# Mutating a minibinder against a leucine-binding protein domain

The target is a bacterial leucine-binding protein domain-containing protein.

Target sequence: MSNGSNEHGISFAQISWFDRLLNAHANVIEAERHHDIVWNVTRGRGRDIQAICLDEYTCGIGKVLEVREQFPAVNLIYVGGMWNSYTMEAKEYCLGHEIGLFNTGEMTGALYRNDFWAYHKKDEDGNPVYP

Starting binder: HKLSKKGEELLFEIYRIRQTLKGIEIFIEGFKEIQKKRFKKVEEMYENGEISKEQFEKAFDRIFALMLEAQYVLDYIENVFEALRDIKKEIKKQ

The two are predicted to dock like this:
């Protein structure tokens, strides 16, 4: 039996990583885990977040819609570590609904912003960079 | 508008700073790749029973801390790039 996978197919290592990321962040007052892969996050500045931890190599709109159906209050979707990404279709959909869709590299910057869903990395010239 | 000699010198210094920061970014991204490979190795060792859960969690904690600090440096560099773009625009308005 493989260690570290739950009923949602997310490894315990991935869940632990996200839990620590949220609880270590300077702008996070409290991150409380529910339903195994969902967190209620209270921030020092900015609106409350309900975040879900996935492990999608490339998160598409189909998975986003599945998440919204099962967890309607989720407004931040963490797709996985530094090497995980999402389709631009999924990202554009999420932007239109004020839902964050991020990998690890985007999370630390996003958690400081009231409009967290709109955060993106920029290159040296100011152009958006997506994983 | 033609740039003054001082304006040209300032743009060159901004270019030099940007090149240095790009070099640091490359180093930090490489450092993160090293930590990613370390994590995969540690995960494999745990799944193969070569290390205990406690040993895995201690290694995970160390790797996590290093990657988080690396990410904060990259976030800071991004902020500096933004400031440099603003300064460059001000110089070119002259």
């Amino acid at each position: 039996m493989s260690n570290g996978s739950n009923e949602h197919g997310i490894s315990f290592a991935q869940i632990s990583w996200f839990d620590r990321l949220l609880n270590a962040h300077a702008n996070v007052i409290e991150a409380e885990r529910h339903h195994d892969i969902v967190w209620n996050v209270t921030r020092g500045r900015g609106r409350d977040i309900q975040a879900i931890c996935l492990d999608e190599y490339t998160c598409g709109i189909g998975k986003v819609l599945e998440v919204r159906e099962q967890f309607p209050a989720v407004n931040l979707i963490y797709v996985g570590g530094m090497w995980n990404s999402y389709t631009m279709e999924a990202k554009e959909y999420c932007l239109g609904h004020e839902i964050g869709l991020f990998n690890t590299g985007e999370m630390t910057g996003a958690l400081y912003r009231n409009d967290f869903w709109a955060y993106h990395k920029k290159d040296e010239d100011g152009n958006p960079v997506y994983p | 508008h033609k740039l003054s000699k001082k304006g040209e010198e300032l743009l060159f210094e901004i270019y030099r700073i940007r090149q240095t920061l790009k070099g640091i970014e490359i180093f930090i991204e490489g450092f993160k790749e090293i930590q990613k490979k370390r994590f995969k190795k540690v995960e494999e060792m745990y799944e193969n029973g070569e290390i205990s859960k406690e040993q895995f969690e201690k290694a995970f904690d160390r790797i996590f801390a290093l990657m988080l600090e690396a990410q904060y440096v990259l976030d800071y560099i991004e902020n500096v790039f933004e400031a440099l773009r603003d300064i460059k625009k001000e110089i070119k308005k002259q």

None of these binders has been made or tested; all structures and binding effects are predictions.

## Phe60Arg

Q: Binder Phe60, on helix 2, rests against target Ser16, Trp17 and Arg20. Does Phe60Arg send predicted binding up, down, or leave it flat?

A: Down, so the starting binder remains the parent sequence. The mutant has no reliable placement. Arginine probably sacrifices aromatic packing and repels target Arg20.

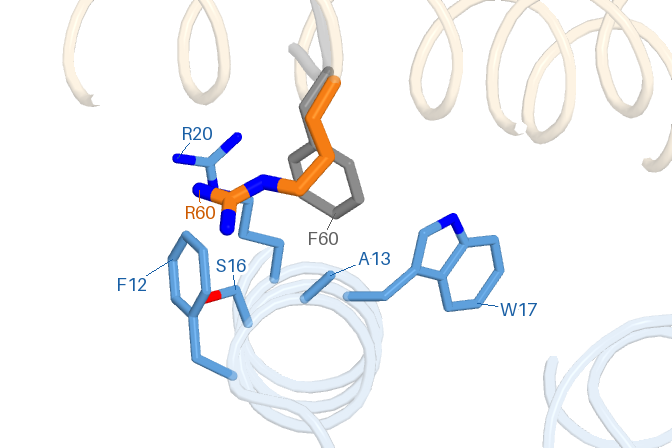
Phe60Arg overlaid on the parent pose, with the old side chain gray, the new one orange, and target residues, including Trp17 and Arg20, blue. In every panel, a dashed line is a polar contact in that particular model; the text goes by what most predictions agree on, which may be fewer bonds.

## Phe39Ile

Q: Binder Phe39, on helix 1, grazes target Ala13. Is Phe39Ile a predicted upgrade or downgrade?

A: A downgrade, with an uncertain bound position. The ring may support the binder's own helix packing.

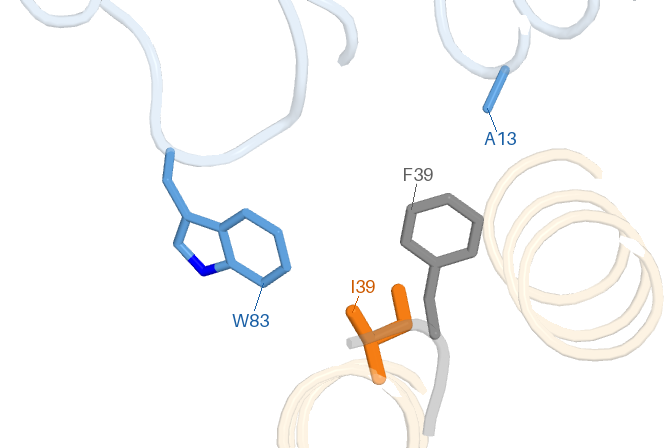
Phe39Ile with target Ala13 and Trp83.

## Arg18Ser

Q: Binder Arg18, on helix 1, forms salt bridges with target Glu124 and Asp125. What does Arg18Ser do to modelled binding?

A: Nothing notable, and the mutation is set aside. Serine only brushes Glu124, and binder Lys22 stops packing there. Arginine's bridges appear dispensable, perhaps because water competes for these charges.

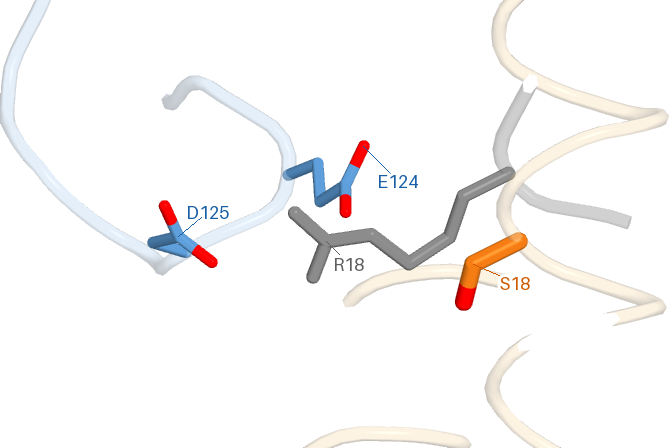
Arg18Ser with target Glu124 and Asp125.

## Arg85Lys

Q: Binder Arg85, on helix 2, hydrogen-bonds to the backbone of target Asp123 and Glu124. Up, down, or flat: where does Arg85Lys take predicted binding?

A: Down, and no dependable pose emerges. Positive charge alone seems insufficient; arginine's branched tip can donate hydrogen bonds across a wider span.

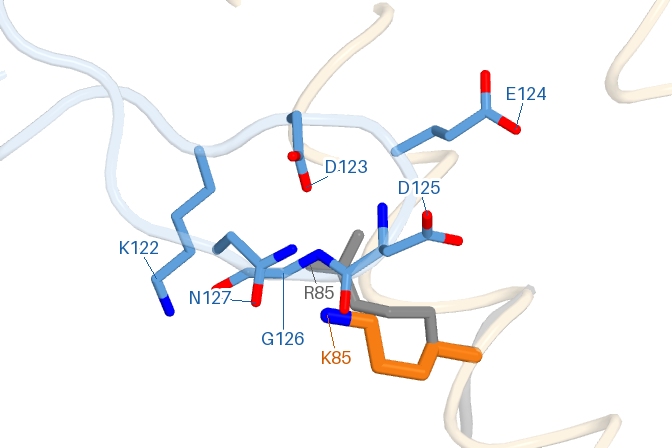
Arg85Lys overlaid on the parent pose, beside target Lys122 through Asn127.

## Phe60His

Q: Binder Phe60 covers Ser16, Trp17 and Arg20 on a target helix. For computed binding, is Phe60His an upgrade or a downgrade?

A: A downgrade, without a convincing docked arrangement. Histidine and arginine are both more polar than phenylalanine, suggesting this patch prefers a hydrophobic ring.

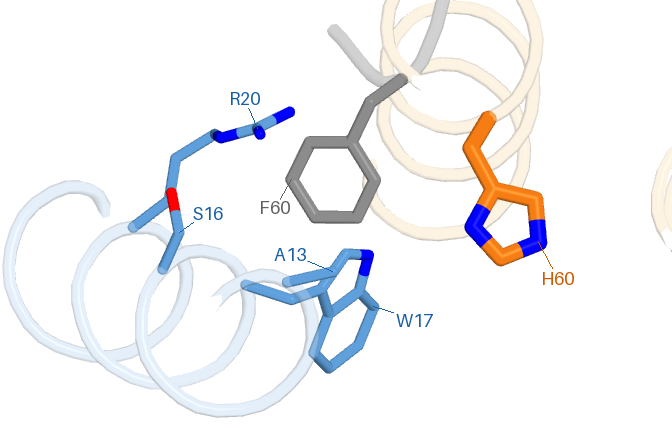
Phe60His with target Ser16, Trp17 and Arg20.

## Ala83Asp

Q: Binder Ala83, on helix 2, makes no lasting target contact. What is Ala83Asp expected to do to binding?

A: It weakens predicted binding and leaves the pose uncertain. Contacts do not explain this; aspartate may destabilize the helix.

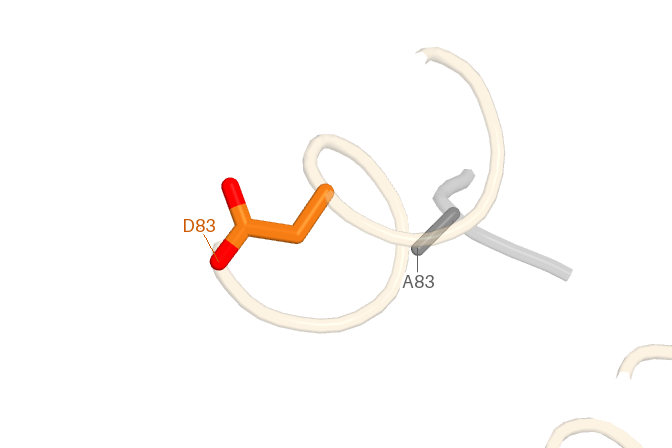
Ala83Asp, with no target residue close enough to show.

## Lys36Ile

Q: Binder Lys36, on helix 1, lies against target Trp83. With Lys36Ile, is predicted binding up, down, or flat?

A: Flat, so lysine stays. Isoleucine touches target Met82 and Trp83, while binder Phe39 settles against target Ala13 and binder Lys40 against Trp83. Extra contacts need not mean improvement.

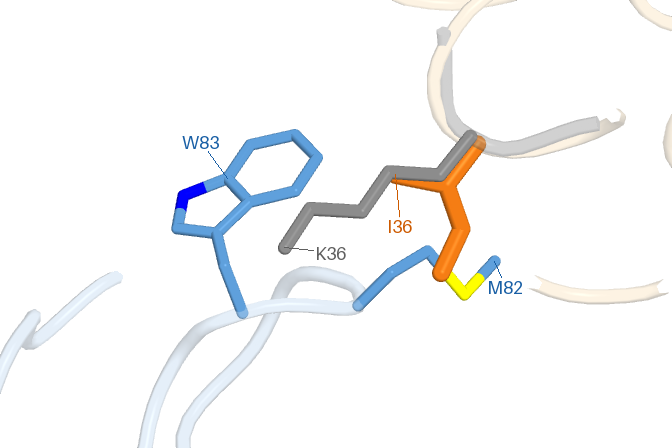
Lys36Ile with target Met82 and Trp83.

## Phe81His

Q: Binder Phe81, on helix 2, leans on target Glu124. Is Phe81His a modelled upgrade or downgrade?

A: A downgrade, with no trustworthy placement. Phenylalanine may cover the glutamate's carbon stem better than a smaller, polar ring does.

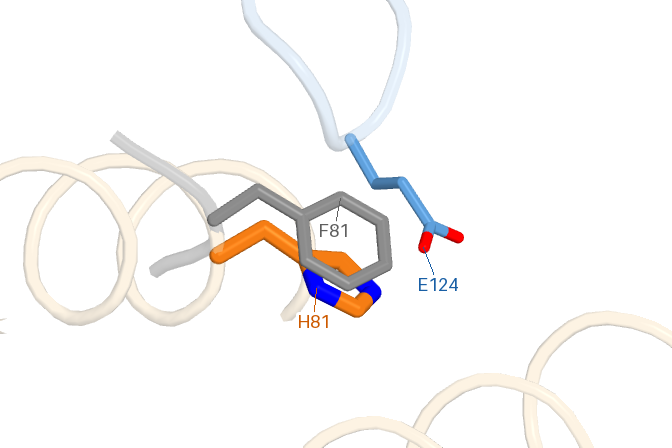
Phe81His overlaid on the parent pose, beside target Glu124.

## Asn79Asp

Q: Binder Asn79, on helix 2, has no consistent target partner. What does Asn79Asp do to predicted binding?

A: It strengthens it greatly, and this mutant becomes the parent sequence. Aspartate also lacks a steady partner, but binder Lys36 gains packing and a backbone hydrogen bond at target Met82, and binder Phe39 reaches target Trp17. Attraction to nearby target Arg113 might help seat the binder.

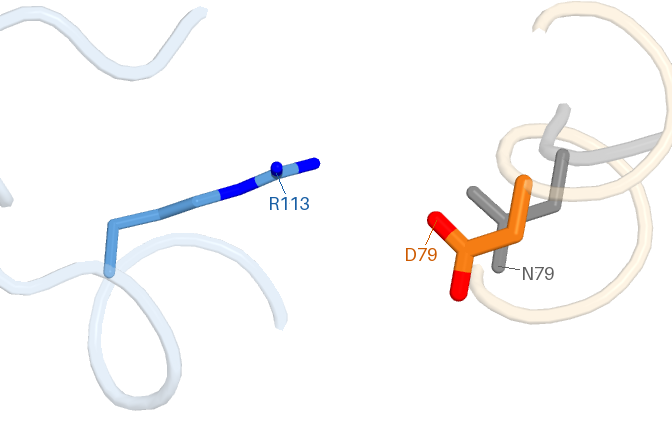
Asn79Asp with target Arg113.

## Arg85Asp

Q: Binder Arg85 bonds to the target backbone at Asp123 and Glu124 and lies along Asp125 and Gly126. Up, down, or flat: what is predicted for Arg85Asp?

A: Sharply down, with no reliable pose. Aspartate cannot donate those hydrogen bonds and probably repels this acidic loop.

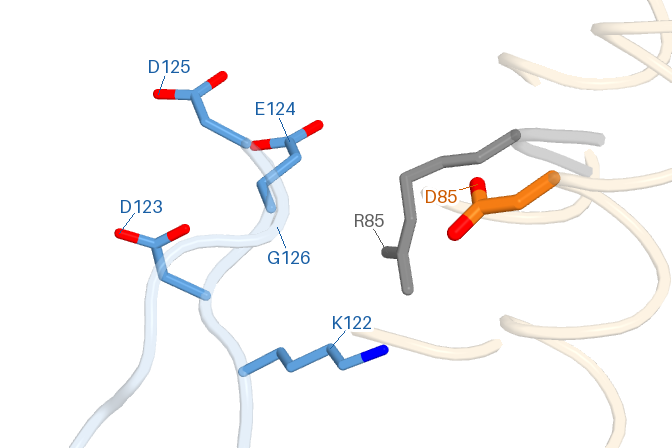
Arg85Asp with target Lys122 through Gly126.

## Glu33Asp

Q: Binder Glu33, on helix 1, hydrogen-bonds to target Trp83. Is Glu33Asp a predicted upgrade or downgrade?

A: A downgrade. Aspartate merely skims Trp83, and binder Lys36 loses its bond to target Met82. The shorter acid apparently cannot reach the tryptophan's ring NH.

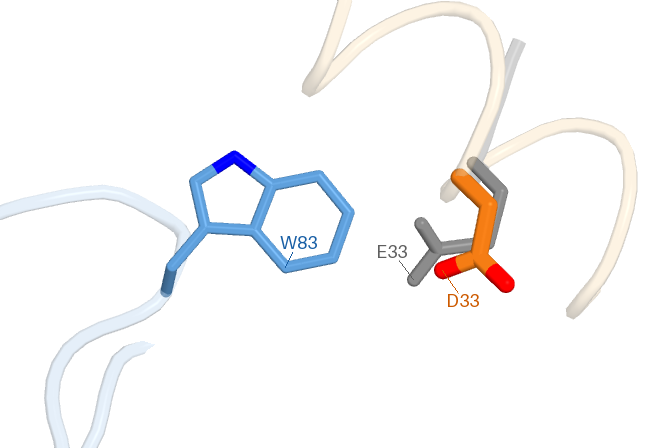
Glu33Asp with target Trp83.

## Lys36Arg

Q: Binder Lys36 nestles against target Met82 and Trp83, hydrogen-bonding to the Met82 backbone. What does Lys36Arg do to computed binding?

A: It weakens it greatly. Arginine keeps the same contacts, so they leave the loss unexplained. Since isoleucine is tolerated in the earlier parent sequence, arginine's bulky tip may be the difficulty.

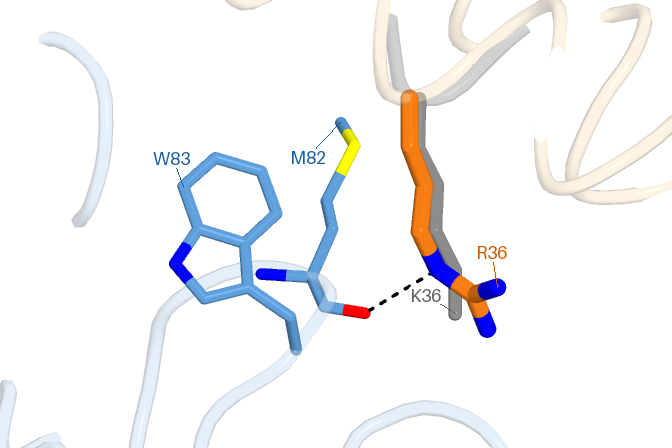
Lys36Arg with target Met82 and Trp83.

## Lys40Gln

Q: Binder Lys40, on helix 1, flanks target Trp83. Is modelled binding up, down, or flat with Lys40Gln?

A: Down, although glutamine still touches Trp83. Lysine's positive charge may interact favorably with the aromatic ring.

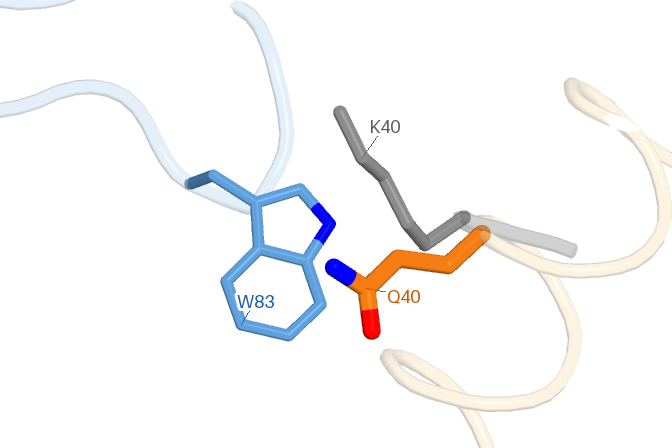
Lys40Gln beside target Trp83, with the parent binder overlaid on the mutant's pose.

## Arg18Thr

Q: Binder Arg18 pairs with the charges of target Glu124 and Asp125. For predicted binding, is Arg18Thr an upgrade or a downgrade?

A: Neither; a sideways move that is not kept. Threonine rests on Glu124 without salt bridges, again suggesting they contribute little.

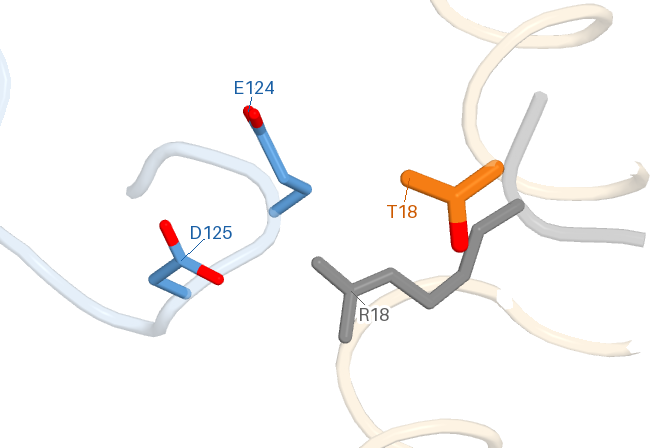
Arg18Thr with target Glu124 and Asp125.

## Glu43Asp

Q: Binder Glu43, on helix 1, makes only glancing contact with target Ala13. What does Glu43Asp do to predicted binding?

A: It strengthens it greatly, joining Asn79Asp in the parent sequence. Aspartate hydrogen-bonds to target Ser11 and fits against Ala13. Binder Glu47 gains hydrogen bonds to target Ser5 and contact with Ser11. The shorter side chain probably lets the target's N-terminal loop approach.

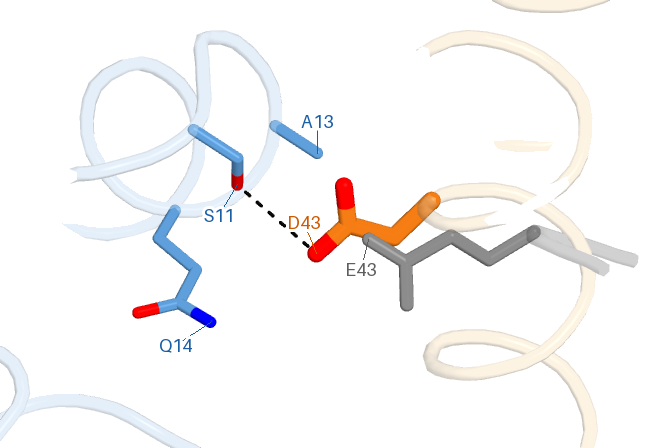
Glu43Asp with target Ser11, Ala13 and Gln14.

## Lys37Phe

Q: Binder Lys37, on helix 1, borders target Trp83. Up, down, or flat: how does Lys37Phe affect computed binding?

A: Flat, so lysine remains. Phenylalanine also meets Trp83, suggesting that either a ring or lysine's carbon chain supplies enough surface.

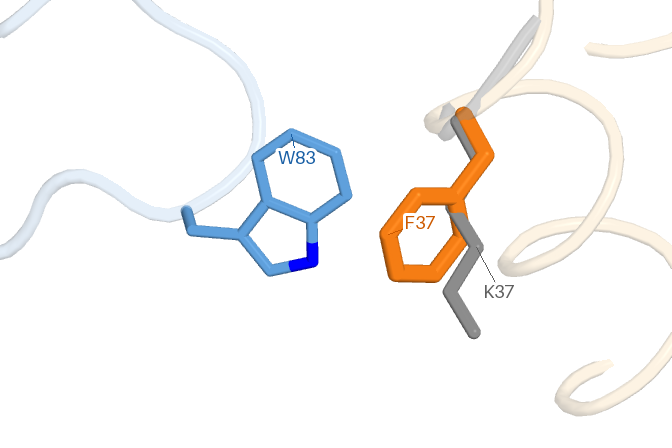
Lys37Phe with target Trp83.

## Lys89Glu

Q: Binder Lys89, late in helix 2, has no persistent target contact. Is Lys89Glu an expected upgrade or downgrade?

A: Neither, and the parent sequence stands. Glutamate also finds no partner, though binder Glu78 stops packing against target Lys122. This position is probably too remote for charge to matter much.

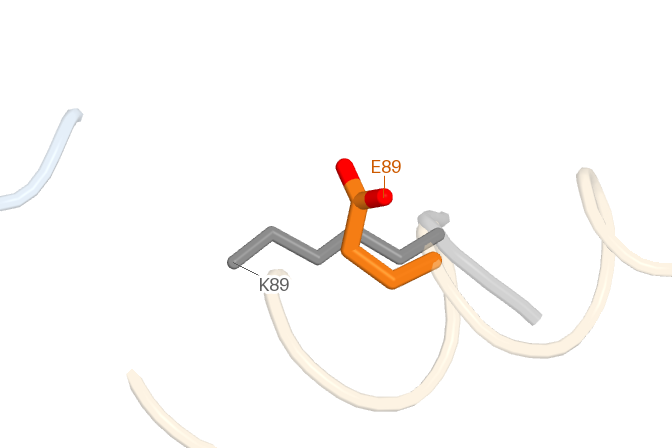
Lys89Glu, with no target residue near enough to draw.

## Ala65Asp

Q: Binder Ala65, on helix 2, does not steadily touch the target. What does Ala65Asp do to modelled binding?

A: It weakens it greatly, despite a new salt bridge to target Arg20. Aspartate may strain the helix or compete with binder Asp61, which already pairs with that arginine.

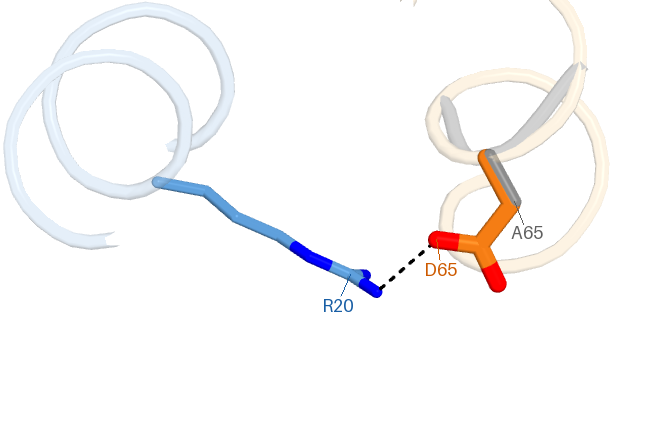
Ala65Asp with target Arg20.

## Asp43Gln

Q: Binder Asp43 hydrogen-bonds to target Ser11 and touches Ala13. With Asp43Gln, is predicted binding up, down, or flat?

A: Down, so aspartate stays. Glutamine retains both contacts and binder Lys53 meets target Phe12, but binder Glu47 loses target Ser5 and Ser11. Glutamine and glutamate are both longer than aspartate, so length likely matters here.

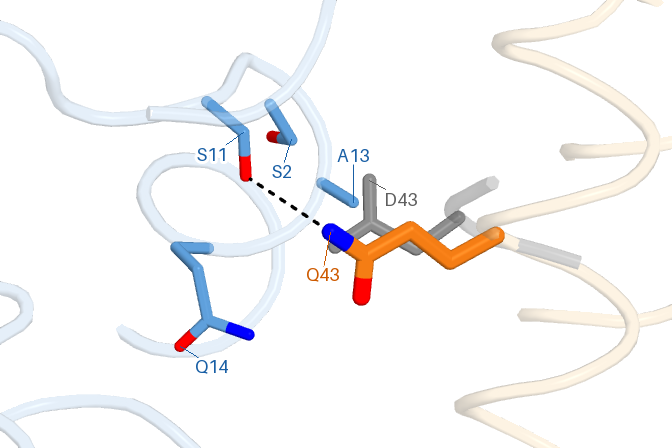
Asp43Gln with target Ser2, Ser11, Ala13 and Gln14.

## What this target wants from a binder

The best design carries Asn79Asp and Glu43Asp and is predicted to bind far better than the starting binder.

Final sequence: HKLSKKGEELLFEIYRIRQTLKGIEIFIEGFKEIQKKRFKKVDEMYENGEISKEQFEKAFDRIFALMLEAQYVLDYIEDVFEALRDIKKEIKKQ

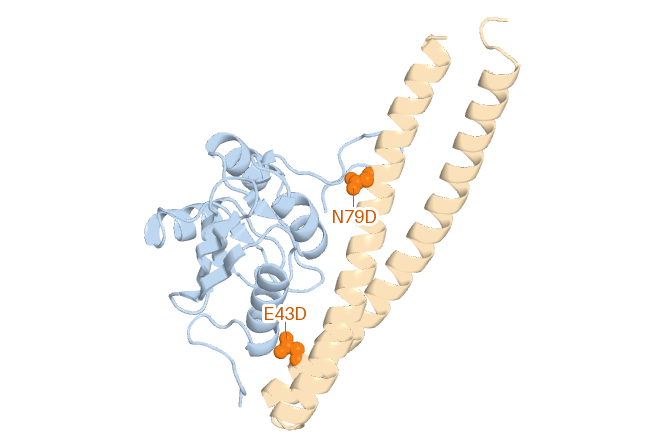
The final complex, with the target pale blue, the binder pale orange, and the Glu43Asp and Asn79Asp side chains as orange spheres.

The predictions favor a hydrophobic center around target Trp17, with phenylalanine at binder positions 39 and 60. Binder Phe64 and Met67 also pack there, though no mutant probes them.

Along binder helix 1, they favor a short aspartate at 43 for target Ser11, with binder Glu47 engaging the same loop. Around target Met82 and Trp83, they prefer glutamate's reach at binder position 33 and lysine at 36 and 40. Along helix 2, they favor aspartate at 79, plus Phe81 and Arg85 to hold the target's acidic loop through packing and backbone hydrogen bonds.

Binder positions 18, 37 and 89 tolerate the replacements tried. The predictions argue against polar substitutes for binder Phe60 or Phe81, lysine or aspartate at 85, arginine at 36, and aspartate in place of Ala65 or Ala83.